# Designing a minibinder against H-NS from Marinobacterium

The target is H-NS from Marinobacterium, a DNA-binding protein of a family that helps organize bacterial chromosomes. The site is a helical stretch toward its N-terminal end, with a mixture of acidic, aromatic and small side chains.

The target sequence is: MDFISTLRRKNSLRKAVKDLDSAQLEKVVSDLFDILEHAKAIEAYKEYEEQARIAAIHDIQRKMIEAGLSLKDFADLNESNSHPKVKPKYRLIGSDGKPNEWSGRGRKPVVFRDYEERGGNIEDLKII

The binder, 63 residues long, starts as: SKFGMRRYEFWAMLLFRAKRQGQPQGFVDFLATIVDDIFKKLTPEDRERAQAKVAEMKEEDLQ

Predicted starting complex, target first:
Amino acid sequence: MDFISTLRRKNSLRKAVKDLDSAQLEKVVSDLFDILEHAKAIEAYKEYEEQARIAAIHDIQRKMIEAGLSLKDFADLNESNSHPKVKPKYRLIGSDGKPNEWSGRGRKPVVFRDYEERGGNIEDLKII
Amino acid sequence: SKFGMRRYEFWAMLLFRAKRQGQPQGFVDFLATIVDDIFKKLTPEDRERAQAKVAEMKEEDLQ
């Protein structure tokens, strides 16, 4: 029987410490009590951290309710920003020196329409 | 009793150290609740010893 199994079995433990006198047993009991309280302190700290985490979650939920927000609002925002948009197909440097990009889908931006009106060919602006 | 006071001393020292280390007030308050619960379970004789122990801790902090 290993040491831990002996510690966890009262009859086995009694046999193992049979030759210890009362002073020696008192030291063992005192040391085990201190070890137990240290274990309880670790567990209490973990419980505190979990309760603090839950309280923070509830505080965030309360602020969301007060702002009229829901999880759907965050999902909609992430979908709009995090989903790949159609890759830009065309790029045109405007008169202000700033790039204008267009996927080739939807309404043509004014900058690209103006380029065509000046005789430009949008296919020359292709970045693929 | 023997274990009651030993438990009190252990947790009271944890509370003292947490305050001295500047731990978050929420954690300090959490420990204080545990110390108070242990104190309430002490005998009147042990409560007097517990108060003396706290005073001793404060004096040691000034050293």

The site runs from target E26 to Y48. The binder's first helix lies along the part from E26 to A44, and its second helix meets A44, Y45 and Y48. Every structure and every effect on binding described here is a computed prediction, with no measurement behind it. Each design is made from the best one so far, called the working design, and is compared with it. Mutations always refer to binder residues.

## The middle and the aromatic end of the site

What happens with F10->A, in the binder's first helix? Predicted binding is much weaker. The phenylalanine rests against target E37, H38 and A41, and with alanine the model finds no reliable way to dock the binder. A methyl group probably cannot cover the surface that the ring covers.

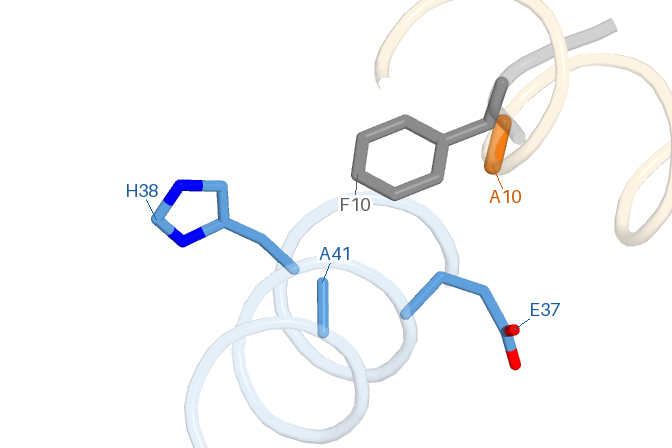
F10->A is shown near target E37, H38 and A41, with the old side chain in gray, the new one in orange and the target's residues in blue. The close-ups each come from a single predicted structure, whose polar contacts are dashed; only those that persist from model to model count as bonds in the text.

And G26->Y, in the second helix? This design is expected to be a weaker binder. Glycine only grazes target Y48, whereas tyrosine packs against it. But binder W11 loses its contact with target A44, and binder F27 loses its backbone hydrogen bond to Y48. The added ring seems to cost its neighbors more than it contributes.

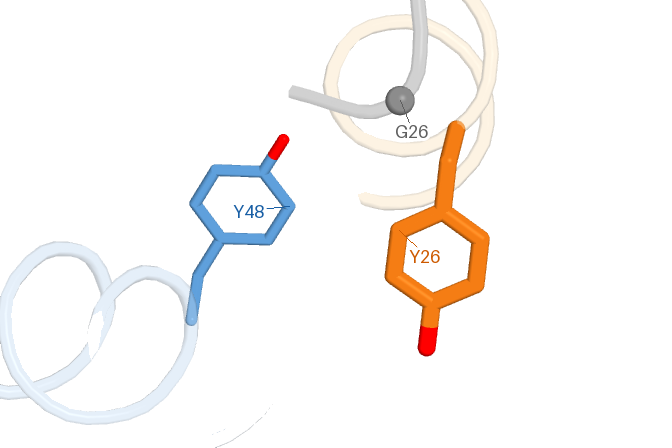
G26->Y is shown beside target Y48.

How does W11->Y + L14->N fare in the first helix? It is far less likely to bind, by the model. Tryptophan donates a hydrogen bond to target E37 and lies against K40, A41 and A44, while leucine just brushes A41. The mutant has no dependable pose, and this pair cannot tell us which mutation is responsible.

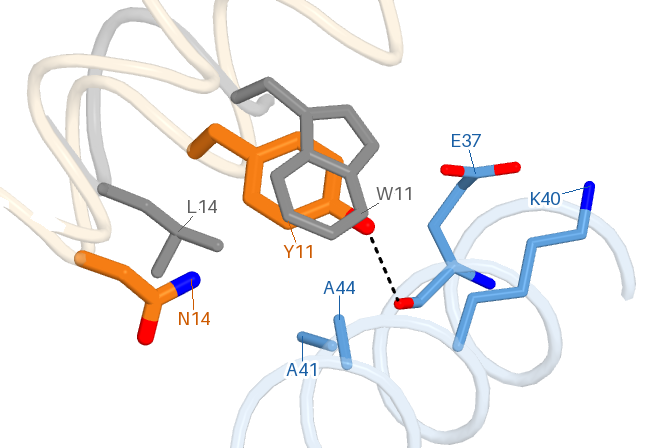
W11->Y + L14->N is shown with target E37, K40, A41 and A44.

What, then, does W11->Y do alone? It too is predicted to bind far worse. Again no convincing complex forms, so losing tryptophan is enough even with L14 intact. Tyrosine is aromatic and can donate a hydrogen bond, but its single ring may be unable to span the surface that the indole covers.

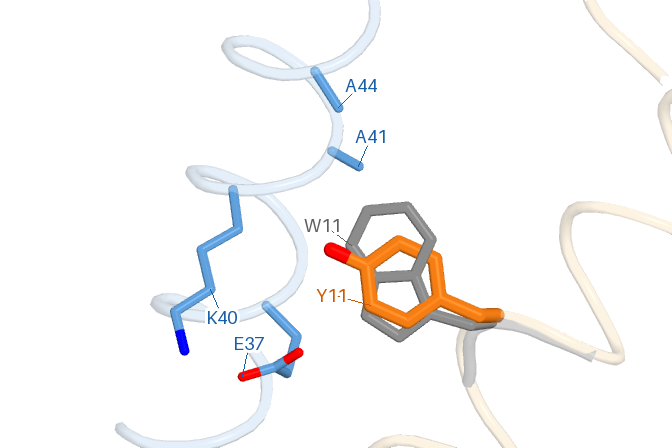
W11->Y is laid onto the earlier design's pose, with target E37, K40, A41 and A44.

What about changing both helices, with F10->A + F27->E? The pair is computed to be strongly unfavorable. Besides removing the ring at position 10, it puts a carboxylate where F27 lies against target Y45 and Y48, and the model cannot place the binder with confidence. Since F10->A does that alone, we learn little about the glutamate.

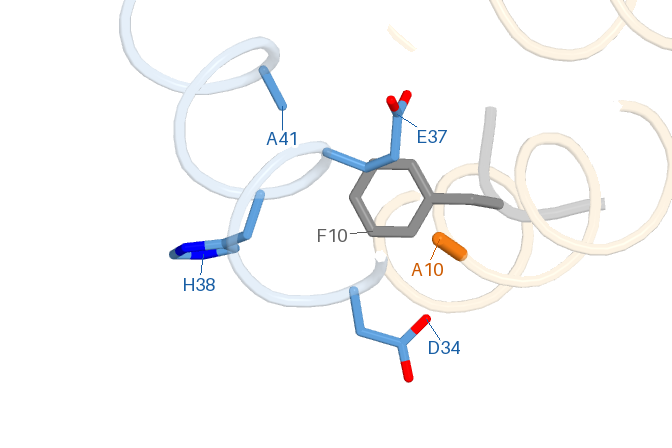
The F10->A mutation of this pair is shown with target D34, E37, H38 and A41.

Where does K2->R + F10->I take us? This design is predicted to bind better, and it becomes the working design. The binder shifts on the target, and isoleucine packs against target D34 and E37, where phenylalanine met E37, H38 and A41. Arginine only skims E26 and V29 in this pose, whereas lysine had a salt bridge to E26, and binder W11 loses its contact with A44.

A compact, branched hydrophobic side chain may suit the shifted arrangement. The contacts do not clearly explain the gain, however, and neither mutation can take the credit alone.

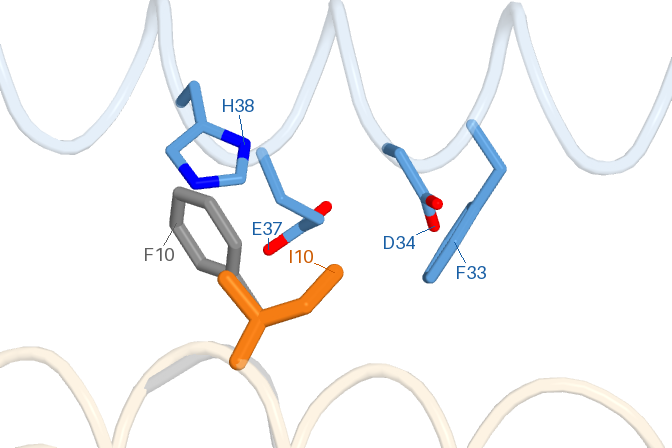
F10->I is shown with target F33, D34, E37 and H38, the old binder laid onto the new pose.

## The second helix and the target's tyrosines

Does F27->Y make a difference? Predicted binding is about the same, and the working design keeps phenylalanine. Tyrosine preserves both the packing against target Y45 and Y48 and the backbone hydrogen bond to Y48. The shared ring appears to do the work, with no evident help from the hydroxyl.

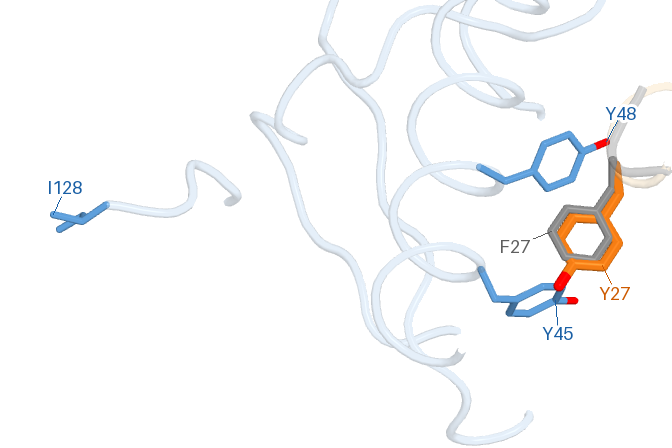
F27->Y is shown with target Y45, Y48 and I128.

What of F30->K, a turn further along? The design is more likely to bind, by the model, so K30 joins R2 and I10 in the working design. Phenylalanine lay against target A44 and Y48. Lysine keeps the A44 contact and forms a salt bridge with E47. Elsewhere, binder I10 gains contact with target H38 and binder P24 with Y48, while F27 gives up its backbone hydrogen bond.

Lysine has a hydrocarbon stem that can pack and a charged tip that can pair with an acid. That combination plausibly suits a spot with alanine and glutamate side by side, though the neighboring adjustments may also contribute.

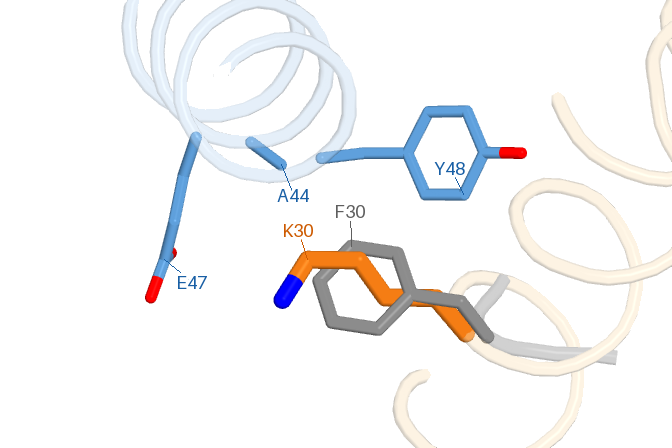
F30->K is shown with target A44, E47 and Y48.

## The first helix around F33, D34 and E37

How does the model respond to R7->N? It expects a much weaker binder. Arginine lies along target F33 and E37 and forms a salt bridge with E37, although it also sits near the like charge of K40. Asparagine would remove that repulsion, yet no credible pose remains. The arginine's reach and charge seem to be worth more than any cost of being near K40.

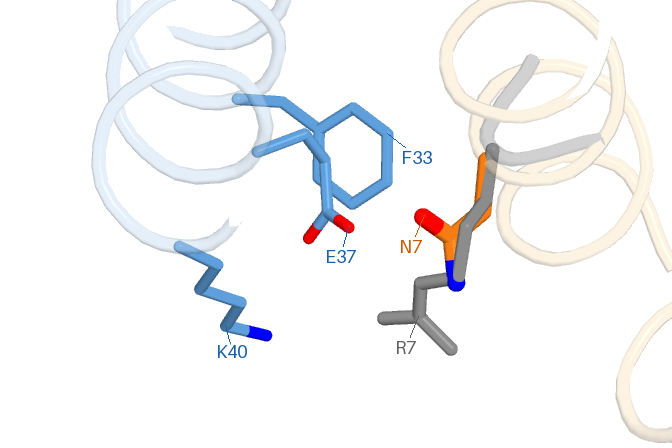
R7->N is laid onto the earlier design's pose, with target F33, E37 and K40.

Suppose we make R6->N + R7->S together? Predicted binding is far weaker. Both new residues still touch target F33, and serine makes a hydrogen bond to E37, but the salt bridges from R6 to D34 and from R7 to E37 are gone. Short, neutral polar groups appear to be poor substitutes on this acidic surface, although we cannot divide the loss between them.

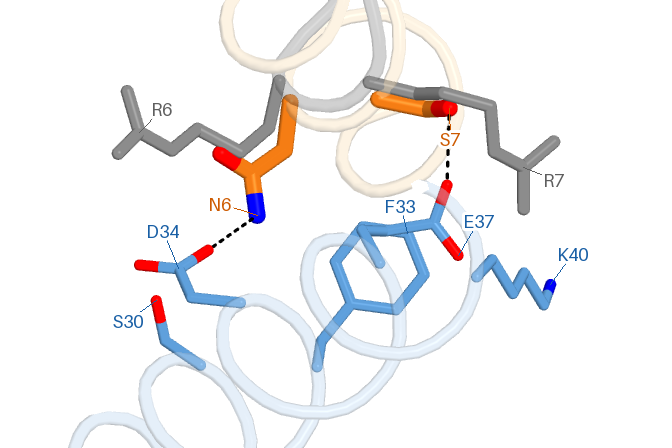
R6->N + R7->S is shown with target S30, F33, D34, E37 and K40.

What comes of R7->W + F27->N? The combination is computed to be highly unfavorable, and the binder has no trustworthy placement. Tryptophan offers bulk but no positive charge for target E37, while asparagine takes away the ring that meets Y45 and Y48. Either change could account for the result.

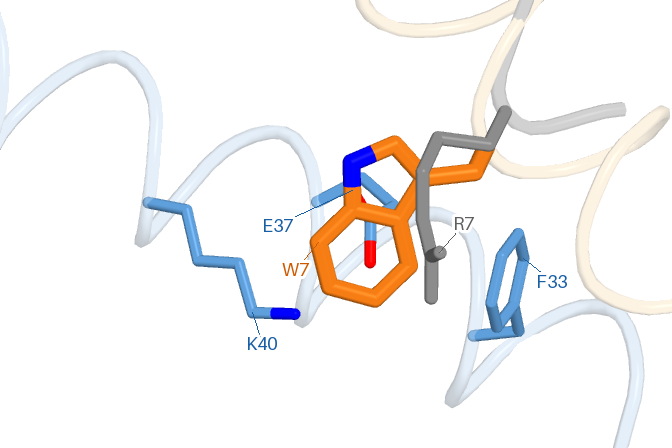
The R7->W mutation of this pair is laid onto the earlier design's pose, with target F33, E37 and K40.

Can a ring and a charge trade places, as in F3->R + R7->F? This design is much less likely to bind, by the model. F3 normally covers the hydrophobic target residues V29 and F33, and R7 pairs with E37. The swap leaves the binder's composition unchanged, yet yields no well-defined complex. Presumably each kind of side chain has to face its own partner.

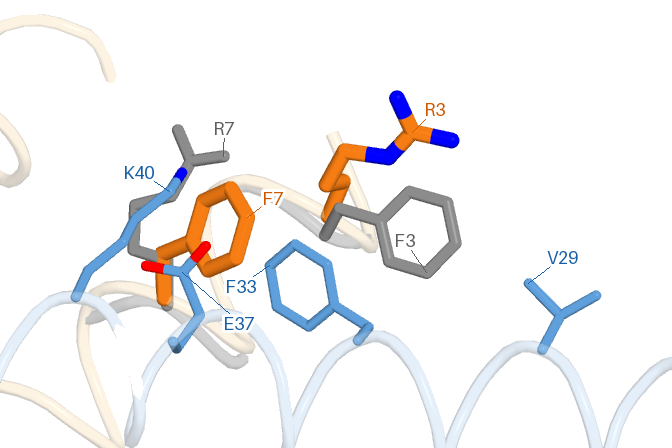
F3->R + R7->F is laid onto the earlier design's pose, with target V29, F33, E37 and K40.

How about I10->Q? It is predicted to bind much worse. Isoleucine packs against target D34, E37 and H38. Glutamine gains a hydrogen bond to D34 but packs only against that residue. Together with the alanine result, this suggests that position 10 needs hydrophobic bulk. Even charged target residues have carbon-rich stems for a nonpolar side chain to lie on.

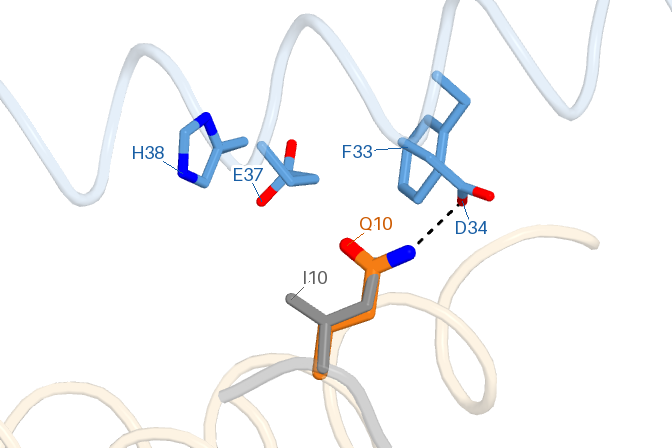
I10->Q is shown with target F33, D34, E37 and H38.

What do we get from the chemically similar replacements F3->Y + R6->K? Predicted binding is weaker. Tyrosine keeps the contacts with target V29 and F33 and adds a hydrogen bond to E26. Lysine lies against S30 and F33 but lacks arginine's salt bridge to D34. That missing bridge is a plausible cause, though the mutations are not tested separately. Keeping a charge does not guarantee keeping its partner.

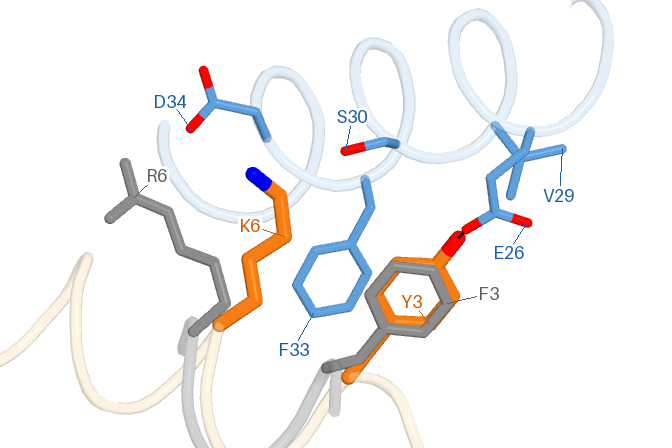
F3->Y + R6->K is shown with target E26, V29, S30, F33 and D34, the old binder laid onto the new pose.

## The loop and the aromatic contacts on either side

Does Q23->H, in the loop between the helices, matter? It is computed to be roughly neutral, and the working design retains glutamine. Both side chains make only glancing contact with target Y45, so there is probably little to gain or lose from this exchange.

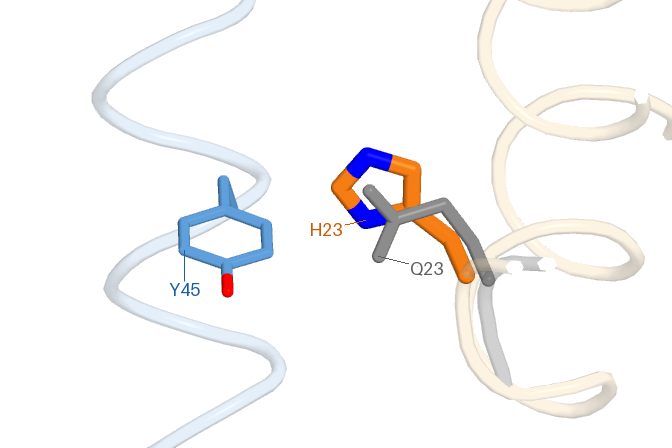
Q23->H is shown beside target Y45.

What is the effect of W11->L + F27->I? The design is expected to be a far weaker binder, and the model settles on no reliable pose. Both replacements are hydrophobic, but leucine cannot donate tryptophan's hydrogen bond to target E37, and isoleucine offers no flat ring to Y45 and Y48. Hydrophobic character alone seems insufficient for at least one of these positions.

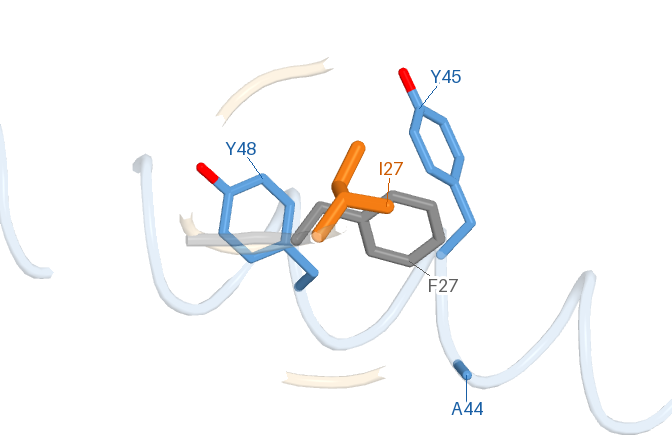
The F27->I mutation of this pair is laid onto the earlier design's pose, with target A44, Y45 and Y48.

And W11->Y + Q25->E, on the present working design? It is predicted to bind far worse. This time there is a pose to inspect: tyrosine keeps the hydrogen bond to target E37 and packs against it, but loses K40 and A41, while binder I10 loses H38. Position 25 has no lasting contact with the target as either residue.

An effect of the added negative charge cannot be excluded. Still, the earlier result for W11->Y alone points to position 11, where the hydrogen bond apparently needs the indole's broad packing to go with it.

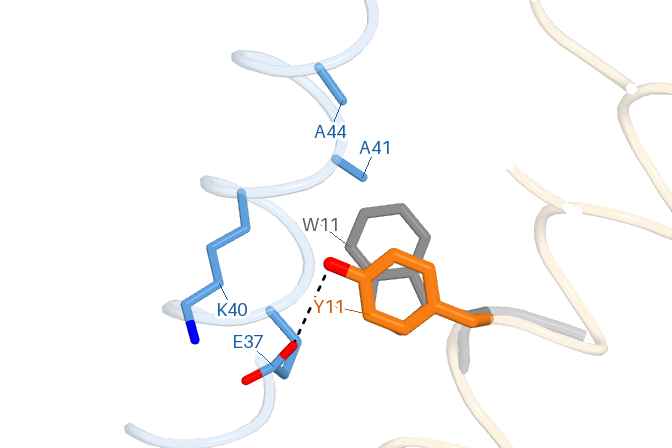
The W11->Y mutation of this pair is shown with target E37, K40, A41 and A44.

What does F27->Q do by itself? The mutation is computed to be very unfavorable. Glutamine still reaches target Y45 and Y48, so the identity of its partners does not explain the loss. A flexible, polar amide probably fits against those tyrosines less well than a rigid aromatic ring does.

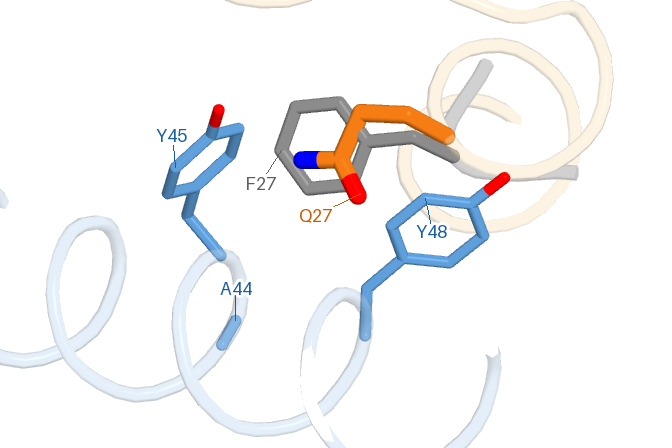
F27->Q is shown with target A44, Y45 and Y48.

How does F27->Y behave now that K30 is present? Predicted binding is again essentially unchanged, and phenylalanine stays. Tyrosine packs against target Y45 and Y48 just as phenylalanine does. Set beside the glutamine result, this suggests that a polar group is acceptable here as long as the ring remains.

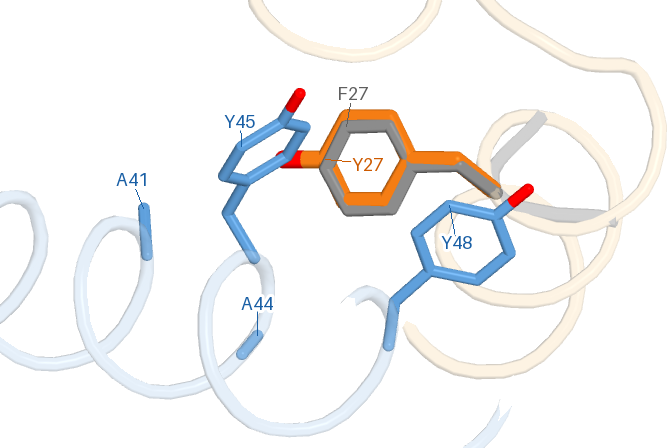
F27->Y is shown with target A41, A44, Y45 and Y48.

## What the target wants from a binder

The best design overall carries K2->R + F10->I + F30->K. It is predicted to bind far better than the starting design, and its interface is modelled with confidence.

Its sequence is: SRFGMRRYEIWAMLLFRAKRQGQPQGFVDKLATIVDDIFKKLTPEDRERAQAKVAEMKEEDLQ

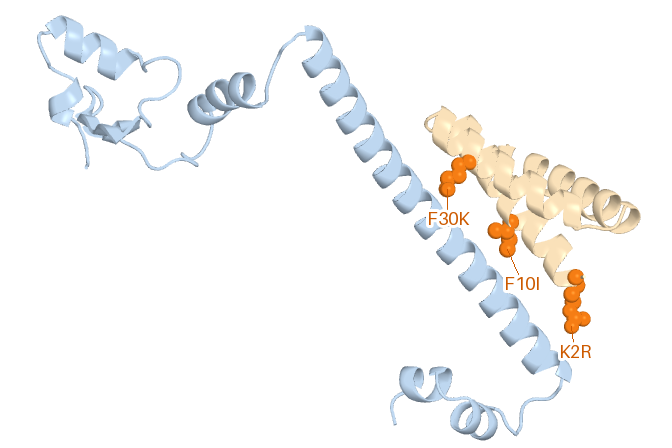
The whole final complex is shown with the target in pale blue, the binder in pale orange and the side chains that differ from the start as orange spheres.

The predictions favor a binder that answers the target's acidic residues with long, positively charged side chains. Binder R6 pairs with target D34, R7 with E37, and K30 with E47. R2 also forms a salt bridge with E26 in the final model, although that contact is faint when the arginine first appears. The evidence is most direct for positions 7 and 30, which are each changed alone.

Among these charges, the predictions favor hydrophobic side chains of particular shapes. Position 10 suits a substantial nonpolar residue, here isoleucine against target D34, E37 and H38. Position 11 favors tryptophan, which both hydrogen-bonds to E37 and covers K40 and A41. Position 27 wants phenylalanine or tyrosine against Y45 and Y48, with binder P24 also resting on Y48. F3 covers target V29 and F33, though it is only ever changed alongside another residue.

The predictions argue against giving up the arginines at positions 6 and 7, putting a small or polar residue at 10, shrinking the tryptophan, removing the ring at 27, or adding tyrosine at 26. In these models, a new hydrogen bond does not make up for lost packing or a lost salt bridge.